# Interface edits in a minibinder against a Lactobacillales glyoxalase

Target, glyoxalase from Lactobacillales: MKKTEIAIFLTLNGKANEAIEFYQTLFNGDLLFKITNKEFKERMNPTIEIPKEEEAFISHSILMIGNLQLQIADNPVYPSMTFVEGTTMSFSVLTKNIGEAQTLYEDIVAYKDTVILQEPTTNEFADFYAIVKDPYGVIIQLTNEREADPSKKGNQ

Starting minibinder: GLSVDNLEKAMDLMLELYMQAKGLSSVSQVDEEAFFEFLESESDLVLSFTGYNPDDYTDEEIDEMLEEAMERVREKYFN

Folding the sequences together gives this model.
């Protein structure tokens, strides 16, 4: 029996194909498939009307990042609403070591449209903590949590 | 409409796109178990490709057609 699962769906306004490549490269993602509006029309339903300027839009795609399913498409789920970037949701990227976090940070900020919201710092829980808004409007929190070392605690 | 033939057609397309996404040039390179797990997990997407009206079918009818279409695809490509 299939269990209820949650995936993240990104609705992008013409940038989905670029974003798929961005997240796949950045997070070493496993792309399961992607399909354009034109491919869907030609292969499954030739009678649907697709504006010529939307033929290259991504109709559906599924990218796996570890256990996370990320769905990315260009077609608006809410066609009467204006595309806007929000602050309610973010990716929380939990890295294995500081080197990985630093590399991811540098790779993301190399993009012209990235906005740095918090430069790399340390805090009570993390040896690396940074916040960026990526070129596709997604807020990304890059974290390497401080490792607990029982032997060091015992040496105090 | 929904039929075993249309579901099989949708699954043929999804296999092709799965191979393209992974850079595979032959079905012999496809992890059969992983691909069918993907189809099962995305059965709603497969169904949506047929343009069917969900009010016209019971869940049992849909499950039976999906199972038969997956069996045809398995025999066609992974026999």
């Amino acid at each position: 029996m299939k269990k209820t699962e949650i995936a993240i769906f990104l609705t992008l306004n013409g940038k989905a194909n670029e974003a798929i490549e961005f997240y796949q490269t950045l997070f070493n993602g496993d792309l399961l498939f992607k399909i354009t509006n034109k491919e869907f029309k030609e292969r499954m339903n030739p009678t649907i009307e697709i504006p010529k300027e939307e033929e290259a839009f991504i109709s559906h795609s599924i990218l796996m990042i570890g256990n996370l399913q990320l769905q990315i498409a260009d077609n608006p789920v809410y066609p009467s609403m204006t595309f806007v970037e929000g602050t309610t949701m973010s990716f929380s990227v939990l890295t294995k070591n500081i080197g990985e976090a630093q590399t991811l940070y540098e790779d993301i900020v190399a993009y012209k449209d990235t906005v740095i919201l918090q430069e790399p710092t340390t805090n009570e829980f993390a040896d690396f903590y940074a916040i960026v808004k990526d070129p596709y409007g997604v807020i990304i929190q890059l974290t390497n949590e401080r490792e607990a070392d029982p032997s060091k605690k015992g040496n105090q | 409409g929904l039929s075993v033939d249309n579901l099989e057609k949708a699954m043929d397309l999804m296999l092709e796109l799965y191979m393209q996404a992974k850079g595979l040039s032959s079905v012999s390179q496809v992890d059969e178990e992983a691909f069918f797990e993907f189809l099962e997990s995305e059965s709603d997407l497969v169904l949506s490709f047929t343009g069917y009206n969900p009010d016209d079918y019971t869940d049992e009818e849909i499950d039976e057609m999906l199972e038969e279409a997956m069996e045809r695809v398995r025999e066609k490509y992974f026999n």

All structures and outcomes described here were computed, and no effect on binding was measured.

## Design 1: Phe49Leu

Phe49Leu, in the binder's second helix, made no appreciable difference to the calculation. Phenylalanine had rested against target Phe40 and Met44, whereas the shorter leucine reached only Phe40. Binder Ala10 also lost target Met44, while binder Met14 gained target Phe33, so the changes may have balanced. The starting design remained the incumbent.

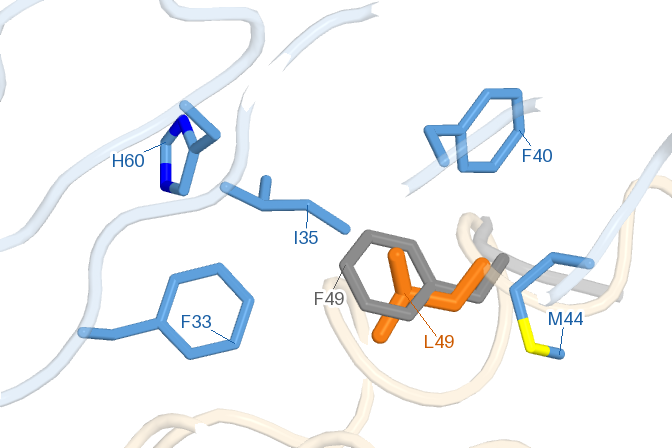
Phe49Leu beside target Phe40 and Met44, with the old side chain gray, the new one orange and target residues blue. Only one of the repeated predictions is pictured each time, with dashes for its possible hydrogen bonds; a bond that most other predictions lack is treated as absent in the text.

## Design 2: Ala10Ile and Glu42Lys

Ala10Ile with Glu42Lys was strongly disfavored, and no reliable complex was predicted. Ala10, in the first helix, had touched target Met44; Glu42, in the second, had lain against target Ile62 and hydrogen-bonded to Gln69. Either the added bulk or the reversed charge could have been responsible, and neither edit was kept.

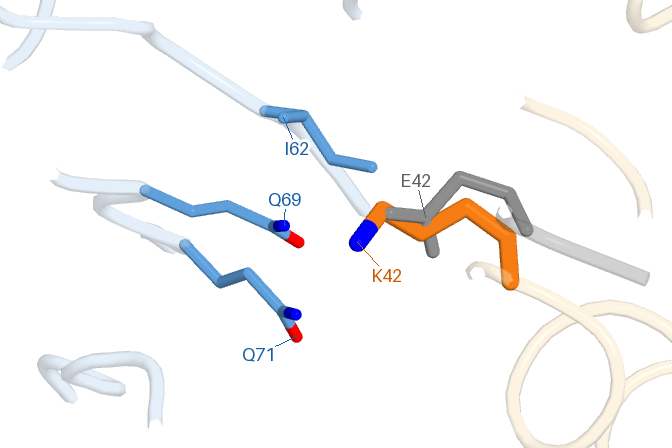
Glu42Lys with target Ile62, Gln69 and Gln71.

## Design 3: Glu42Gln

The calculation favored Glu42Gln, which became the incumbent. Glutamine kept the contact with target Ile62 but gave up the hydrogen bond to Gln69, and binder Met14 came to rest on target Phe33. A neutral amide is less costly to bury than a carboxylate, which may have suited the nonpolar surface of Ile62.

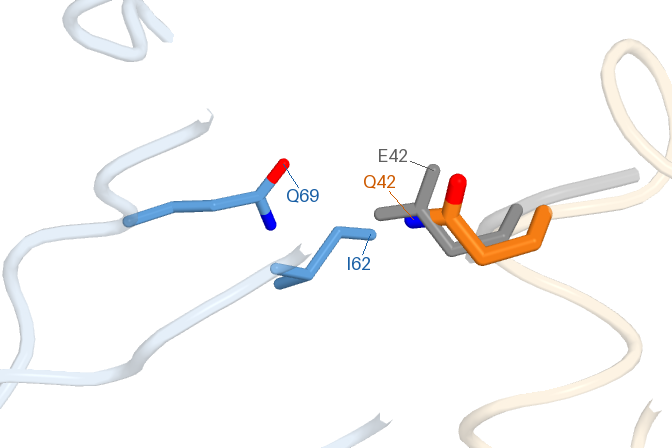
Glu42Gln with target Ile62 and Gln69.

## Design 4: Leu13Phe

Leu13Phe, in the first helix, was disfavored and discarded. The ring retained leucine's contacts with target Arg43 and Met44 and added Ile35 and Glu39. However, binder Met14, Ala21 and Phe49 lost their respective contacts with target Phe33, Leu32 and Ile35. The larger side chain seems to have gained locally while disturbing the fit elsewhere.

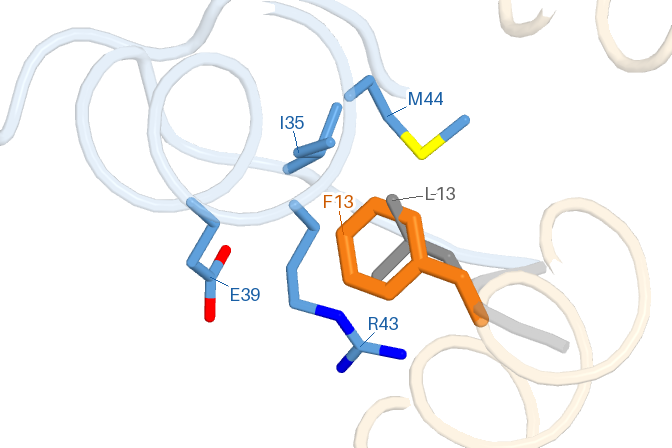
Leu13Phe among target Ile35, Glu39, Arg43 and Met44.

## Design 5: Ala21Tyr and Phe38Ile

Combining Ala21Tyr and Phe38Ile gave a heavily disfavored design, which was dropped. Tyr21, in the first helix, kept alanine's contact with target Leu31 but exchanged Leu32 for Lys34, hydrogen-bonding to its backbone. Ile38, in the second, held target Leu32 but lost Phe33. Binder Gln42 gained a hydrogen bond to target Gln69, while binder Phe49 left target Ile35. The lost packing plausibly outweighed the new bonds, though the edits' effects could not be separated.

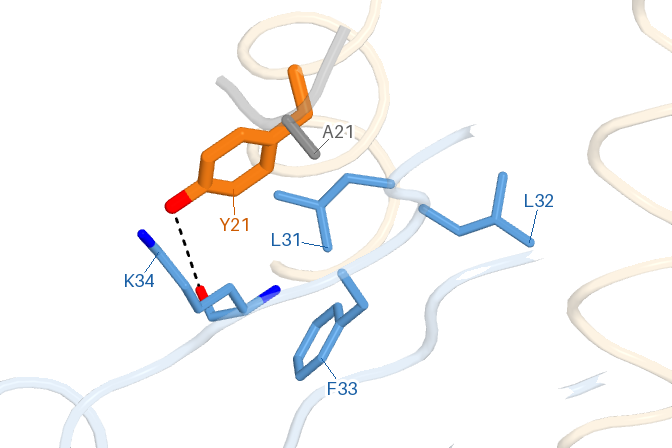
Ala21Tyr beside target Leu31, Leu32, Phe33 and Lys34.

## Design 6: Leu17Ile

Leu17Ile was sharply disfavored, leaving no dependable binding pose and the incumbent in place. From the first helix, leucine had packed against Phe33 and Ile35 on a target strand. Isoleucine is equally large but branches nearer the backbone and suits helices less well, so shape probably mattered here as well as hydrophobicity.

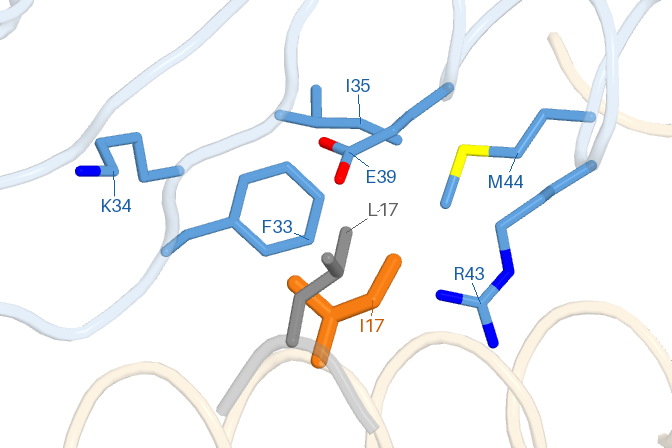
Leu17Ile near target Phe33, Ile35, Arg43 and Met44.

## Design 7: Leu45Tyr

The calculation strongly disfavored Leu45Tyr, in the second helix, and it was set aside. Tyrosine met target Phe33 and His60 just as leucine had, but binder Ala21 lost target Leu32 and binder Phe49 lost target Ile35. The ring may have been too bulky for these surroundings.

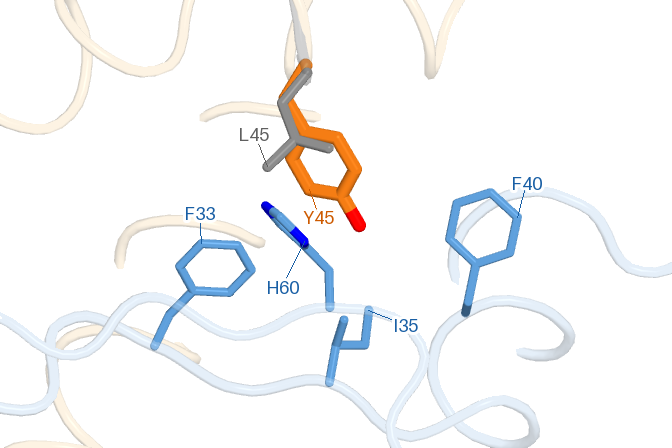
Leu45Tyr with target Phe33, Ile35, Phe40 and His60.

## Design 8: Phe49Leu

Phe49Leu, now made alongside Gln42, was favored and carried into the new incumbent. Leucine kept target Phe40 while relinquishing Ile35 and Met44. Binder Ala10 slipped from target Met44, and binder Phe38 gained target Ile62. The smaller residue may have let the second helix settle differently, although the contacts did not establish why an earlier neutral edit now helped.

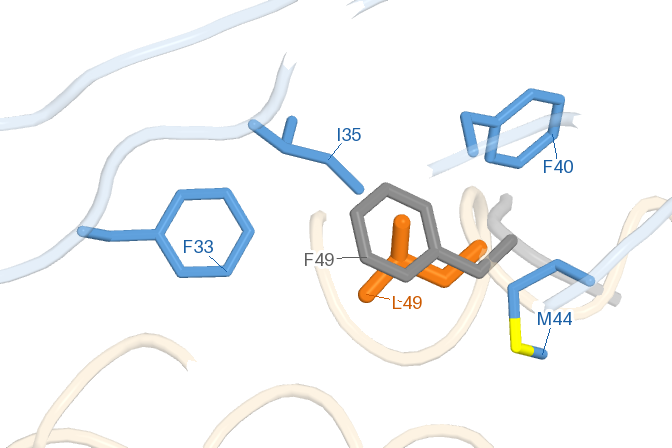
Phe49Leu with target Phe33, Ile35, Phe40 and Met44.

## Design 9: Leu13Met and Gln42Ala

Leu13Met together with Gln42Ala was markedly disfavored, yielding no credible complex, and both were dropped. Leu13 had contacted target Arg43 and Met44, and Gln42 had covered target Ile62. Methionine is more flexible than leucine and alanine much shorter than glutamine, so either edit could have loosened the packing.

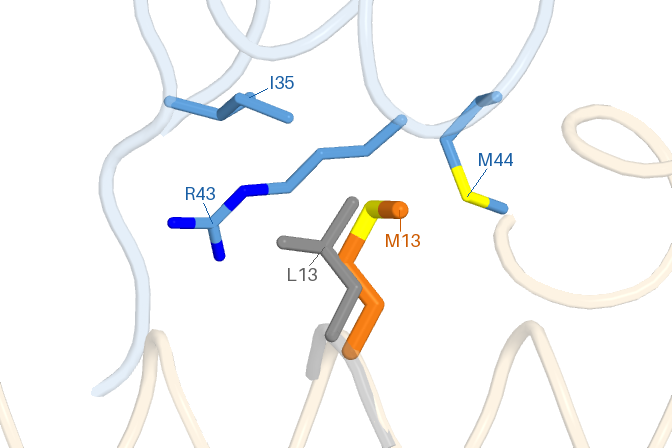
Leu13Met near target Ile35, Arg43 and Met44.

## Design 10: Leu45Tyr

On the incumbent carrying Leu49, Leu45Tyr was again strongly disfavored and was not retained. Position 45 still touched target Phe33 and His60. Binder Ala10 regained target Met44, but binder Phe38 lost target Ile62, suggesting that the tyrosine competed for room with this aromatic neighbor two helical turns away.

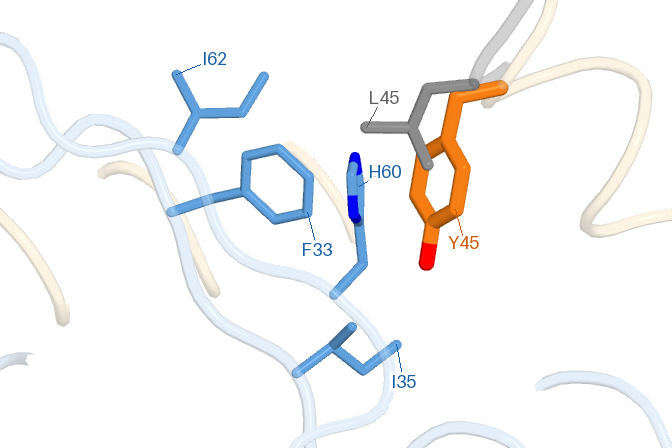
Leu45Tyr with target Phe33, Ile35, His60 and Ile62.

## Design 11: Phe38Glu and Gln42Trp

The pair Phe38Glu and Gln42Trp was severely disfavored, with no trustworthy pose, and the incumbent stood. Phe38 had covered target Leu32, Phe33 and Ile62, the last shared with Gln42. A carboxylate on this hydrophobic patch, a bulky indole beside it, or both could have disrupted the interface.

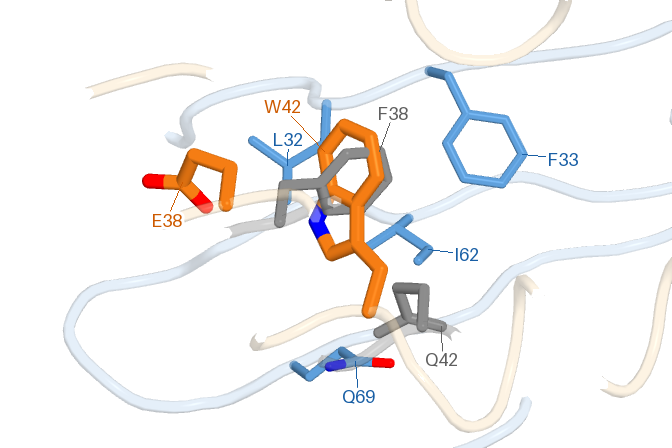
Gln42Trp and Phe38Glu with target Leu32, Phe33, Ile62 and Gln69.

## Design 12: Ser41Arg

Ser41Arg, in the second helix, was neither favored nor disfavored and was not adopted. Serine had made no consistent contact, whereas arginine formed a salt bridge with target Glu5, and binder Gln42 hydrogen-bonded to target Gln69. Such polar interactions may barely have repaid the cost of displacing water and ordering a long side chain.

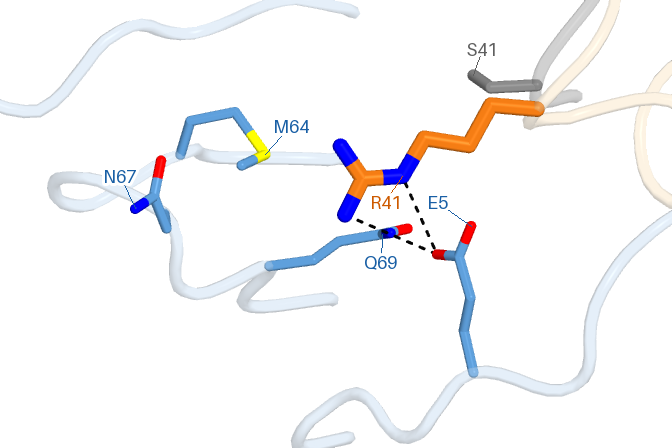
Ser41Arg near target Glu5, Met64, Asn67 and Gln69.

## Design 13: Lys9Leu

Lys9Leu, in the first helix, was heavily disfavored and abandoned, as the binder could no longer be placed with confidence. Lysine had lain against target Met44, presumably through its aliphatic stem. Leucine might seem a suitable partner for methionine, and that contact alone did not explain the outcome.

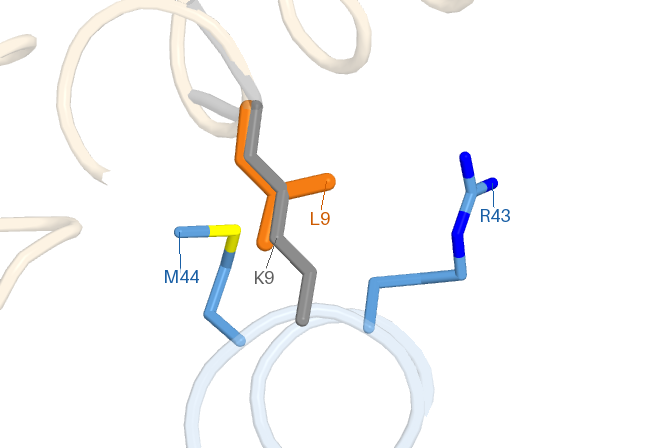
Lys9Leu beside target Arg43 and Met44.

## Design 14: Lys22Gly

The calculation strongly disfavored Lys22Gly and found no convincing pose, so lysine stayed. It had formed a salt bridge with target Asp30. Glycine removed that charge and could also have destabilized the end of the first helix.

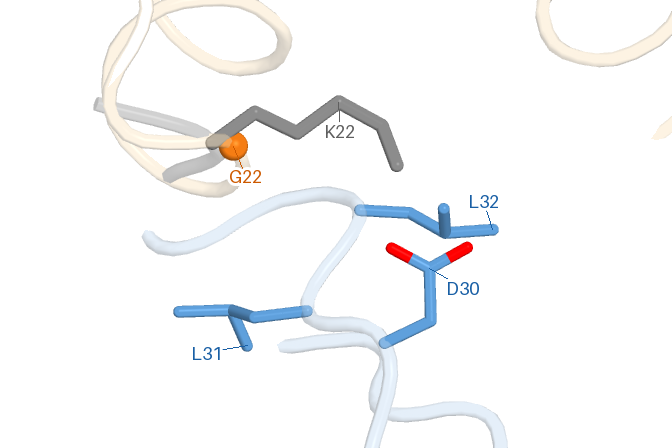
Lys22Gly, overlaid on the earlier design's pose, with target Asp30, Leu31 and Leu32.

## Design 15: Ala10Ile and Lys22Arg

Ala10Ile with Lys22Arg was also strongly disfavored, gave no reliable complex and was discarded. Ala10 had only grazed target Met44, and arginine could in principle have preserved lysine's pairing with target Asp30. Because Ala10Ile also appeared in design 2, it was the likelier cause, but it was never tested alone.

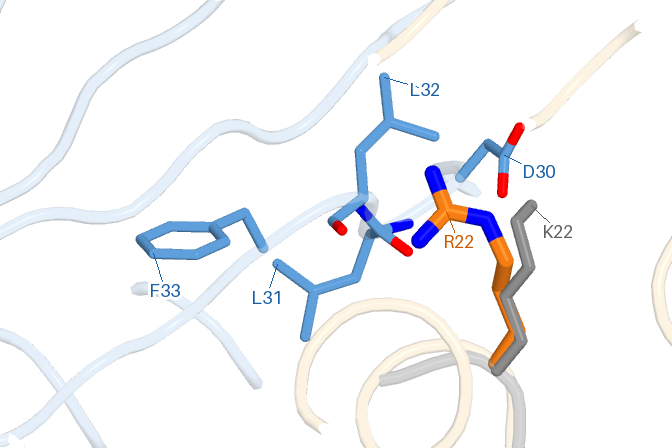
Lys22Arg, superimposed on the earlier design's pose, with target Asp30, Leu31, Leu32 and Phe33.

## Design 16: Ser43Asp

Ser43Asp, in the second helix, was disfavored and left the incumbent unchanged. Serine had scarcely reached target Lys2, while aspartate formed a salt bridge with it. The contacts gave no reason for the decline, though adding charge to an already acidic helix may have carried a cost.

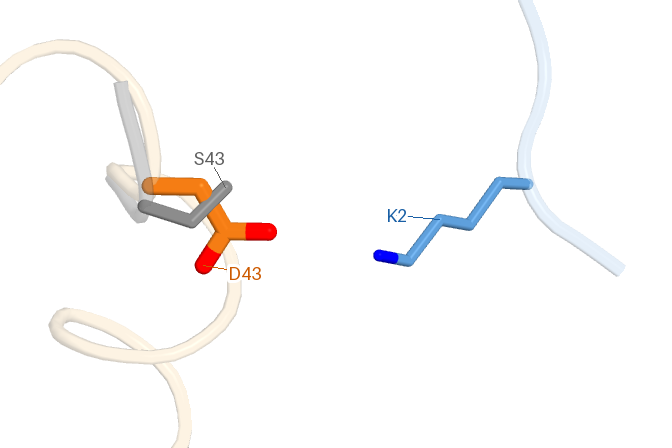
Ser43Asp with target Lys2.

## Design 17: Phe38Leu and Leu45Tyr

Phe38Leu combined with Leu45Tyr was favored, and both edits entered the incumbent. Leu38 kept target Leu32 and Phe33 but released Ile62, while Tyr45 retained leucine's partners, target Phe33 and His60. Binder Ala10 regained target Met44, whereas binder Lys9 lost it, and binder Tyr18 and Ala21 lost target Leu32.

Leu45Tyr alone had been strongly disfavored on the same incumbent, so the smaller residue at position 38 probably made room for the tyrosine. Phe38Leu was not tested alone, leaving open whether the tyrosine itself helped.

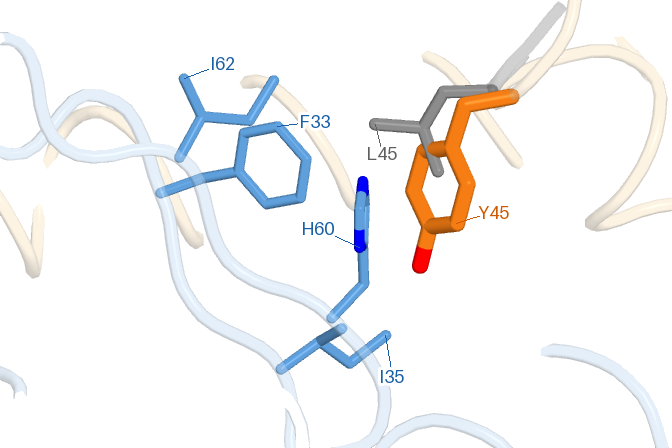
Leu45Tyr among target Phe33, Ile35, His60 and Ile62.

## The resulting design and the target's preferences

Design 17, carrying Phe38Leu, Glu42Gln, Leu45Tyr and Phe49Leu, was the best overall. It was strongly favored over the starting design, and its interface was predicted with confidence.

Final minibinder: GLSVDNLEKAMDLMLELYMQAKGLSSVSQVDEEAFFELLESQSDYVLSLTGYNPDDYTDEEIDEMLEEAMERVREKYFN

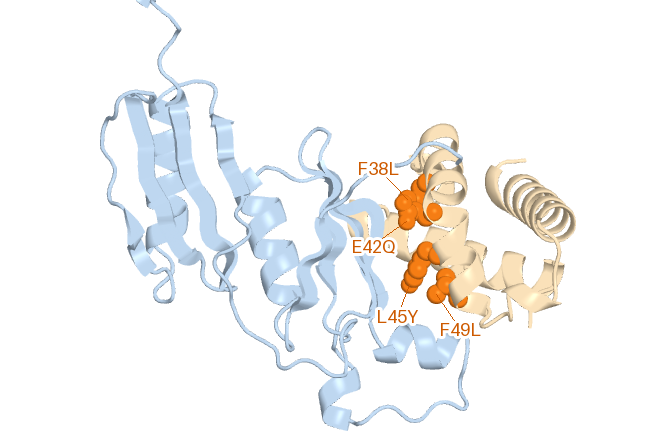
The final complex, with the target pale blue, the binder pale orange and the side chains that differ from the start as orange spheres.

The predictions favored a closely fitted, mostly hydrophobic surface across both binder helices. In the first, Leu13 met target Ile35, Arg43 and Met44, Met14 met Phe33, and Leu17 met Ile35, while the small Ala10 and Ala21 touched Met44 and Leu31. Binder Glu16 and Lys22 supplied salt bridges to target Arg43 and Asp30. Lysine was preferred over glycine at position 22 and over leucine at position 9.

In the second helix, the calculation favored leucine at 38 against target Leu32 and Phe33, neutral glutamine at 42 against Ile62, and leucine at 49 against Phe40 and Met44. Position 45, facing target Phe33 and His60, accommodated leucine, but accepted tyrosine only when position 38 was leucine.

The predictions argued against an aromatic ring at 13, isoleucine at 17 and, less certainly, isoleucine at 10. New salt bridges from positions 41 and 43 brought no computed benefit. Overall, they favored side chains sized to fit both the target and their neighbors over edits that merely added contacts.